# Meeting a Greasy Strand with Charged Edges: A Binder for CcmA

The site on this target poses a mixed problem. Its middle is a stretch of β-strand rich in phenylalanine, isoleucine and methionine, which calls for a greasy partner. Around that middle sit acidic and basic side chains, which call for opposite charge, and the strand's backbone has polar groups that want hydrogen bonds. A small binder has to answer all three demands at once.

The target is the cell shape determination protein CcmA from Spirochaetales, and the binder is a minibinder of 92 residues. Every structure and every outcome here comes from a computer model's scoring of the interface; nothing was measured in a laboratory.

Target sequence: MYEIKDSKPFDTDEEDFDTVMASDISFTGNIRFSKPFMIKGKMNGTIEASSDLLIDTNAEVNADISTERVLVRGKVVGNIKGKKLVYVASTGSVIGDISSAQVVLEPGSVFSGKCSMSGM

Starting binder sequence: DKNPGPSPGFFPFRFTLKVPRKGDKKKKKPVVIDLPVPAKFYSPEFSQKFLKKALKKYKEYKKNPNLSPEEIKKKLEKALKKILKELEKELQ

In the starting model, the binder's strand 1 pairs with the target's strand: R14 and T16 make backbone hydrogen bonds with the target's T28 and S26, while F13 and F15 pack on the target's F27. The binder's helix 1 lies across the same surface, with L51 and L55 on greasy residues and K52 and K62 forming salt bridges with the target's D18 and D24. Each step below changes the best design so far and is compared with it.

## The start of helix 1 and the loop after strand 1

Q: Step 1 makes the mutation P44W, at the start of the binder's helix 1. What does a large aromatic do there?

A: It comes out behind in the prediction, by a plain margin. P44 packs on the target's R32 and F33. With W44 the model no longer settles on a trustworthy arrangement, so no new contacts can be read. One possible reason is size: tryptophan is far bulkier than proline and may not fit. The starting design remains the best design so far.

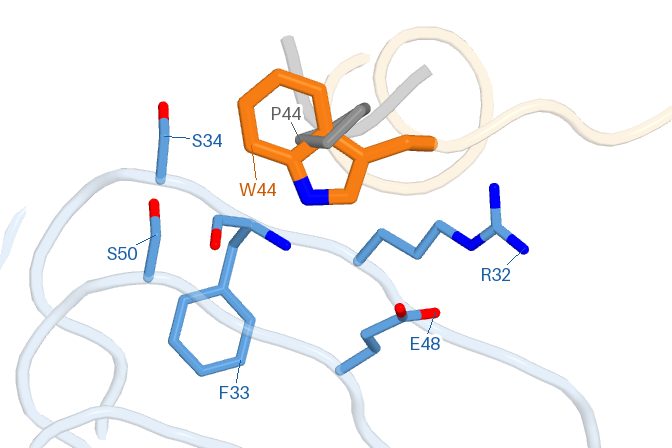
Close-up of P44W, with the old side chain in gray, the new one in orange and the target's R32, F33, S34, E48 and S50 in blue. Only one of the repeated predictions is pictured each time, with dashes for its possible hydrogen bonds; the text goes by what most predictions agree on, which may be fewer bonds.

Q: Step 2 makes the mutation K18N, in the binder loop that follows strand 1. How does the design respond to a neutral side chain here?

A: It comes out ahead in the prediction, and K18N is carried forward. K18 makes a backbone hydrogen bond with the target's D24, and N18 keeps it. What disappears is a positive charge close to the target's K42, so less repulsion is the likely reason. The change has a small cost elsewhere, as the binder's L55 no longer packs on I25.

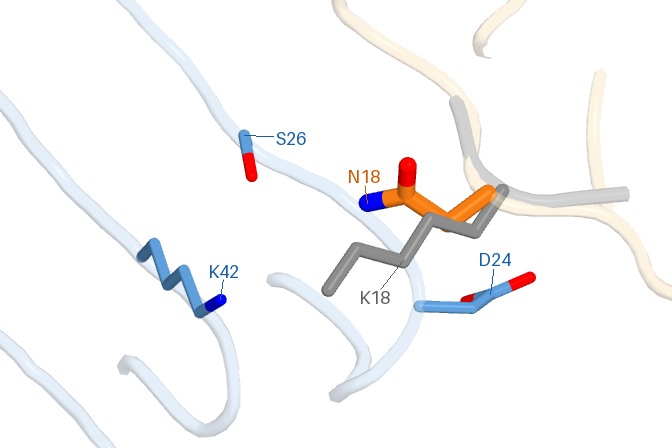
Close-up of K18N, with the target's D24, S26 and K42.

## The middle of helix 1 and the strand beside it

Q: Step 3 makes four mutations together: P12Q and F15Y on strand 1, and L51T and K62M on helix 1. What becomes of the interface?

A: The set comes out plainly behind in the prediction. Before it, F15 packs on the target's F27, L51 packs on F27, I31 and F37, K62 holds a salt bridge with D24, and P12 has only slight contact with T28, G29 and N30. Afterwards the model gives no reliable placement for any of the four. The set adds polarity next to greasy residues and removes a charge facing D24, and either could hurt, but nothing here separates them. The design with K18N stays in place.

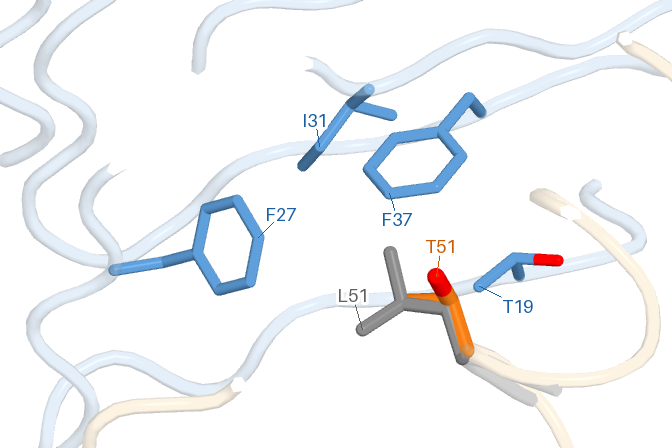
Close-up of L51T, with the target's T19, F27, I31 and F37.

Q: Step 4 makes the mutation L51R alone, in the middle of helix 1. What does a long, charged side chain do at this position?

A: It comes out far behind in the prediction. L51 sits on the target's F27, I31 and F37, all of them greasy. The model cannot place the R51 version with confidence, so its contacts stay unknown. The likely reason is that a positive charge is poorly suited to a patch with no charged partner among those three residues. The best design so far is unchanged.

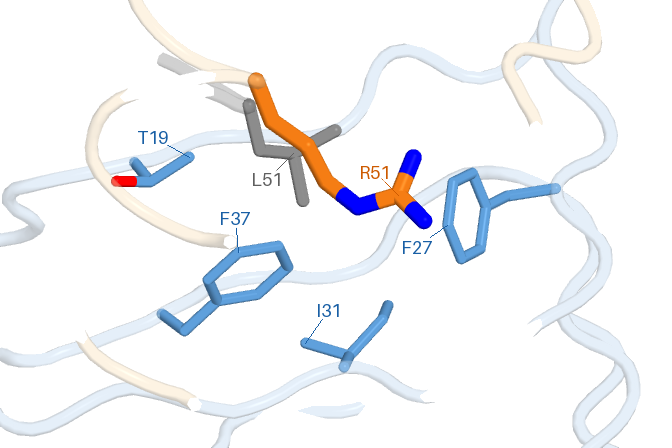
Close-up of L51R, with the variant laid onto the earlier design's pose and the target's T19, F27, I31 and F37 shown.

Q: Step 5 returns to the start of helix 1 with the mutation P44M. How does a slim, flexible, greasy side chain compare with proline?

A: It comes out level in the prediction. M44 keeps the packing on the target's R32 and F33 and adds A49 and S50, while the binder's F15 also reaches I25. These extra contacts bring no predicted gain, and the contacts themselves don't explain why. P44 is kept.

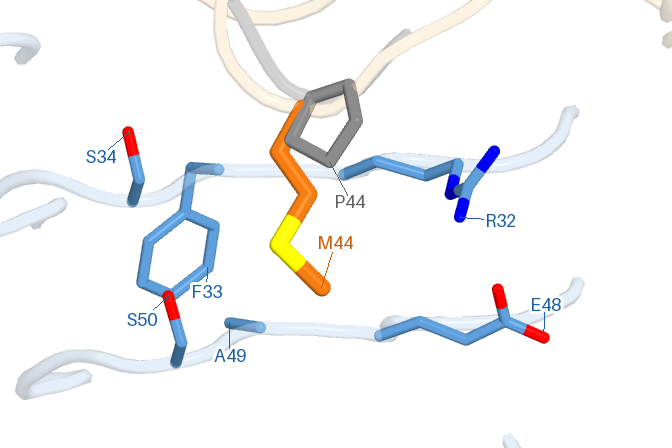
Close-up of P44M, with the target's R32, F33, S34, E48, A49 and S50.

Q: Step 6 makes the mutation L55F, one helical turn beyond L51. What does an aromatic ring do here?

A: It comes out far ahead in the prediction, and L55F joins K18N in the best design so far. L55 packs only on the target's M21 at this stage. F55 covers T19, V20, M21 and I25, and the binder's F13 gains packing on G29 and N30. The larger greasy surface of phenylalanine is the probable reason, since it reaches more of a mostly greasy area.

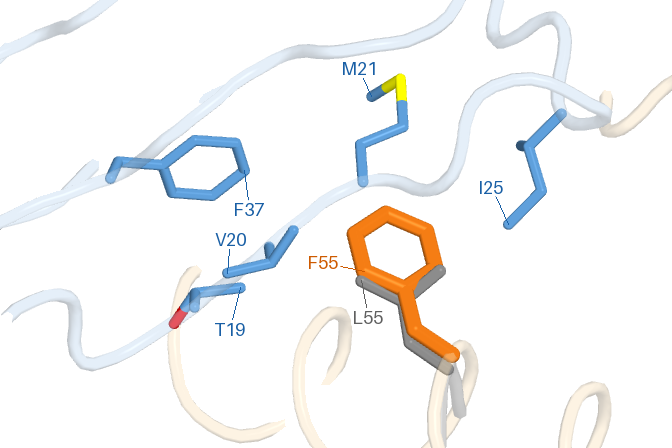
Close-up of L55F, with the target's T19, V20, M21, I25 and F37.

## The D24 end of helix 1, and strand 1

Q: Step 7 makes the mutation K62Y, near the end of helix 1. Can an uncharged aromatic stand in for lysine?

A: It comes out far behind in the prediction. K62 forms a salt bridge with the target's D24, whereas Y62 has only marginal contact with that residue. The binder's F13 also loses its packing on N30. Losing a positive charge opposite an acidic residue is the likely reason. K62 stays.

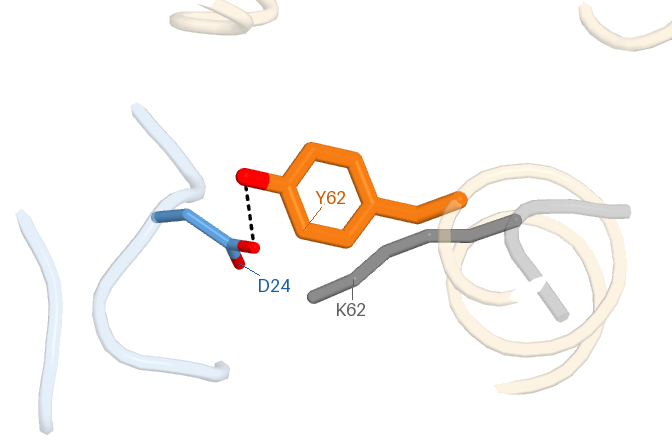
Close-up of K62Y, with the target's D24.

Q: Step 8 makes four mutations together: F13Y and F15K on strand 1, and K52L and K62R on helix 1. What happens when both elements change at once?

A: The set comes out far behind in the prediction. Beforehand, F13 packs on the target's F27, G29 and N30, F15 packs on F27, K52 touches D18 and T19 with a salt bridge to D18, and K62 pairs with D24. Afterwards no dependable pose remains to show what replaces these contacts. F15K puts charge beside an aromatic and K52L gives up a charge facing D18, while K62R keeps its positive charge. Those are reasons for suspicion only, because the four mutations are never separated. The best design so far still carries K18N and L55F.

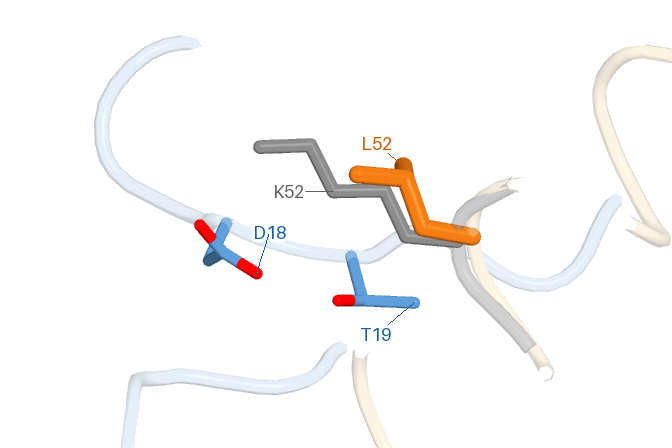
Close-up of K52L, with the target's D18 and T19.

## The N30 to R32 side

Q: Step 9 makes four mutations together: P4L in the binder's leading loop, P12L on strand 1, and Y42D and S43E in the loop before helix 1. How does this edge of the site react?

A: The set comes out ahead in the prediction, and all four mutations are carried forward with K18N and L55F. The clearest change is at position 42. Y42 hydrogen-bonds to the target's N30 and R32 and packs on both, while D42 keeps a hydrogen bond to N30 and packing on R32, and adds a salt bridge with R32. Opposite charges meeting there may help. Position 4 has no lasting contact before or after, and positions 12 and 43 stay at the fringe. Elsewhere, F11 gains packing on N30 and T16 on S26, while F13 loses N30. The gain belongs to the set, as no single mutation is tested alone.

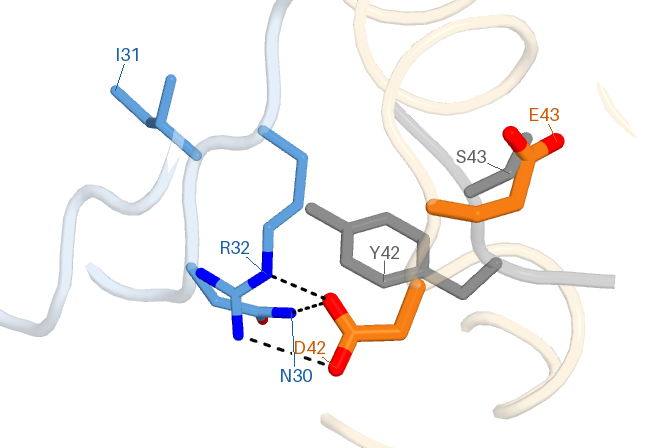
Close-up of Y42D and S43E, with the target's N30, I31 and R32.

Q: Step 10 makes the mutation F13K, in the middle of strand 1. What does lysine do in place of this phenylalanine?

A: It comes out plainly behind in the prediction. F13 packs on the target's F27 and G29. K13 still packs on F27 and gains hydrogen bonds to N30, both to its backbone and to its side chain, but the packing on G29 goes, as does F11's packing on N30. The new polar contacts evidently don't make up the difference in the model; the likely reason is the loss of a greasy aromatic surface. F13 remains.

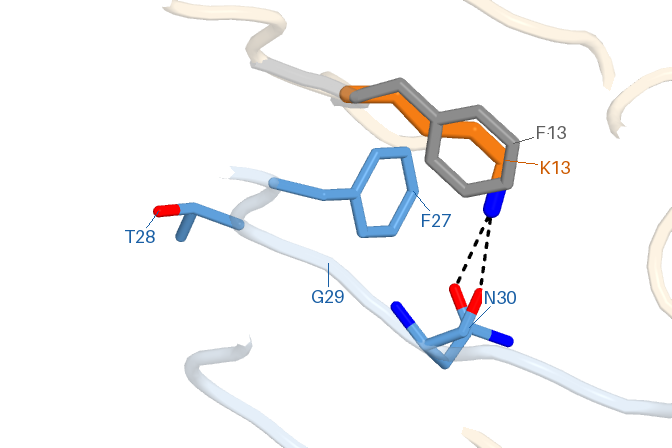
Close-up of F13K, with the target's F27, T28, G29 and N30.

## The leading loop, the far loop and helix 2

Q: Step 11 makes the mutation N3F, close to the start of the binder chain. Does a large aromatic find something to hold?

A: It comes out level in the prediction. Neither N3 nor F3 has a lasting contact with the target, which fits the lack of change. N3 is kept.

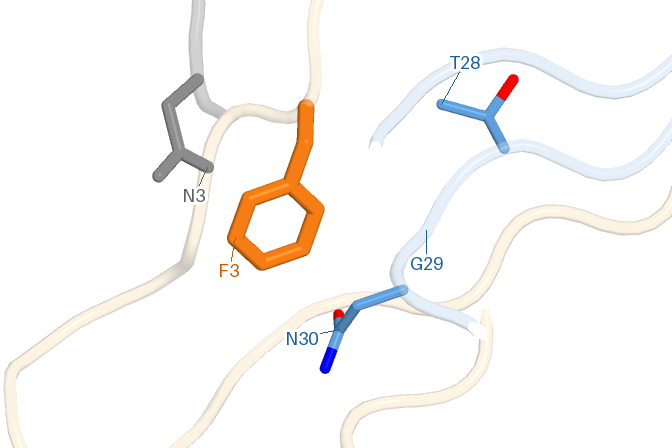
Close-up of N3F, with the old binder laid onto the new pose and the target's T28, G29 and N30 shown.

Q: Step 12 makes the mutation K85E, on helix 2. Does reversing a charge here matter?

A: It comes out about even in the prediction. Position 85 has no lasting target contact with either side chain. The binder's F13 regains packing on N30, yet that brings no predicted advantage. K85 is kept.

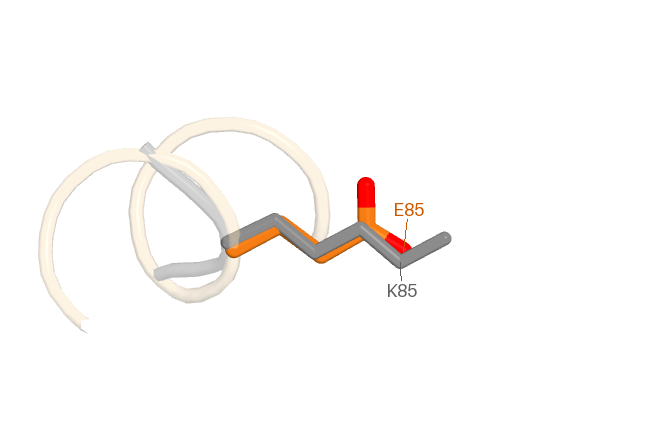
Close-up of K85E, where no target residue is close enough to be drawn.

Q: Step 13 makes the mutation K25P, in the loop between strand 1 and the next part of the chain. What does a rigid residue do there?

A: It comes out much the same in the prediction. Position 25 doesn't hold the target before or after. T16 loses its packing on S26 and D42 its hydrogen bond to N30, but the overall prediction hardly moves, and the contacts don't say why. K25 is kept.

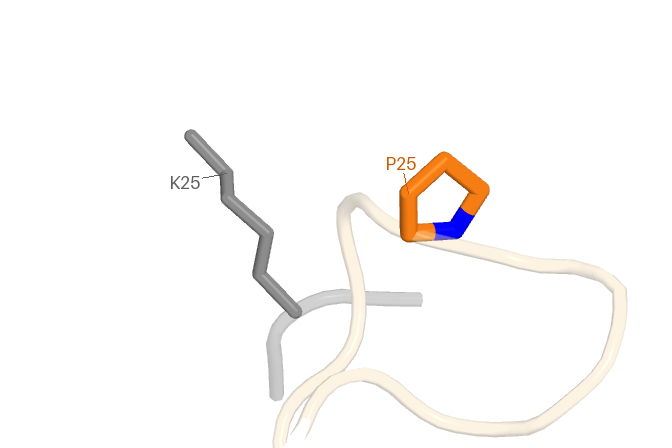
Close-up of K25P, with the old binder laid onto the new pose and no target residue close enough to be drawn.

Q: Step 14 makes the mutation E77A, also on helix 2. What follows from trimming a charged side chain to a small one?

A: It comes out neither ahead nor behind in the prediction. Position 77 lacks a steady target contact in both versions, so there is little at the interface to change. E77 is kept.

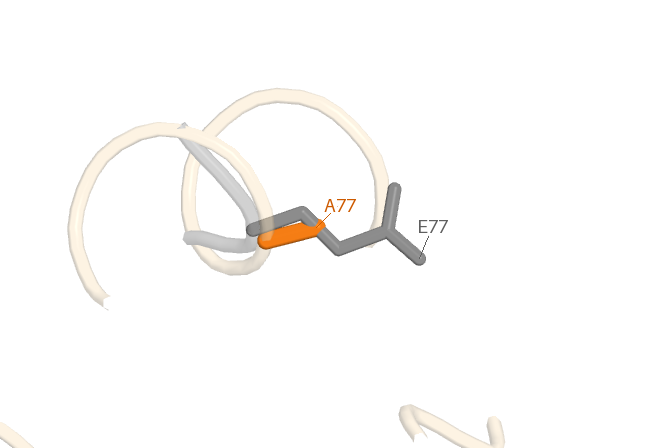
Close-up of E77A, where no target residue is close enough to be drawn.

## The paired strands

Q: Step 15 makes the mutation R14I, on strand 1. How does the strand pairing take a greasy side chain at this position?

A: It comes out far behind in the prediction. R14 shares a backbone hydrogen bond with the target's T28. I14 makes that kind of bond with S26 instead, and packs on S26. T16 loses its own backbone bond with S26, F15 comes off F27, and F13 comes off G29. The pattern suggests that the strand has slipped along its partner, though the contacts don't show why isoleucine would cause this. R14 stays.

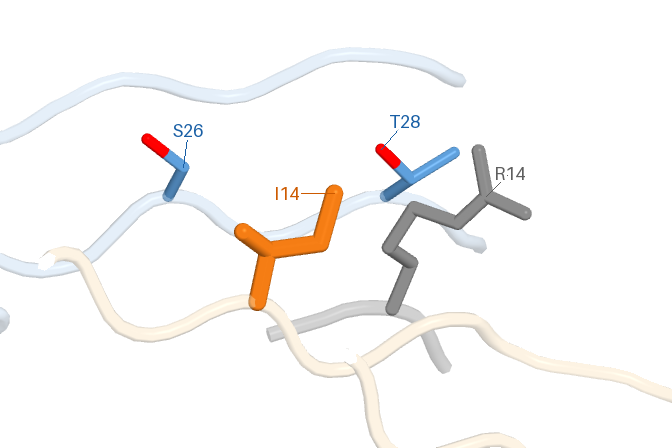
Close-up of R14I, with the old binder laid onto the new pose and the target's S26 and T28 shown.

Q: Step 16 makes four mutations together: L12E and R14K on strand 1, N18Q in the loop after it, and K52E on helix 1. Where do the strand and helix end up?

A: The set comes out far behind in the prediction. The backbone partner of position 14 again moves from T28 to S26, that of T16 moves from S26 to D24, and E12 now bonds with T28. Q18 loses the backbone bond that N18 has with D24, and F15 again leaves F27. On the helix, K52's salt bridge with D18 is gone, and E52 only grazes D18 and T19. Like charges at E52 and D18 may contribute, but the set can't be untangled.

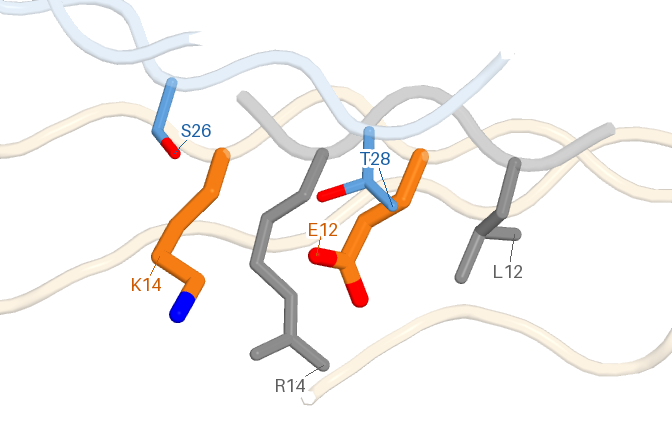
Close-up of R14K and L12E, with the old binder laid onto the new pose and the target's S26 and T28 shown.

## The finished design

The overall best is the design from step 9, carrying P4L, P12L, K18N, Y42D, S43E and L55F. It comes out far ahead of the starting design in the prediction, and its modelled interface is confident.

Final binder sequence: DKNLGPSPGFFLFRFTLNVPRKGDKKKKKPVVIDLPVPAKFDEPEFSQKFLKKAFKKYKEYKKNPNLSPEEIKKKLEKALKKILKELEKELQ

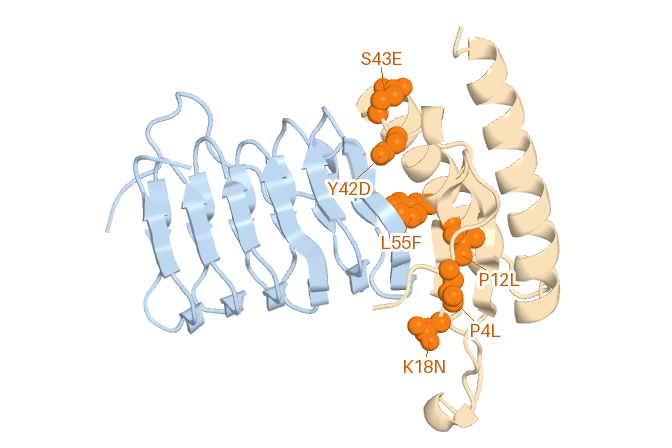
The whole final complex, with the target in pale blue, the binder in pale orange and the side chains that differ from the start as orange spheres.

## What this target wants from a binder

The predictions favor a greasy core. Position 51 does best with leucine against the target's F27, I31 and F37; arginine there is heavily penalized. Position 55 favors phenylalanine, which spreads over T19, V20, M21 and I25. On strand 1, phenylalanine at 13 is favored over lysine, even though lysine finds hydrogen bonds. F15 also packs on F27, but its replacements appear only within larger sets, so its own weight is less certain.

Around the core, charge should answer charge. Position 62 favors lysine facing D24, and tyrosine is a poor substitute. K52 opposite D18 looks useful by the same logic, though it changes only in company. Position 18 favors a neutral asparagine, away from the positive charge of the target's K42. An aspartate at 42 beside R32 is promising but unproven on its own.

The strand pairing deserves protection: both designs altered at position 14 show shifted backbone bonds and fall far behind, although one has three other mutations. At position 44, proline and methionine do equally well, while tryptophan does not. Positions 3, 25, 77 and 85, away from the target, offer little to gain from the single mutations tried. The things to avoid are charge in the greasy middle, lost charge opposite D24, and changes that let the strand slip.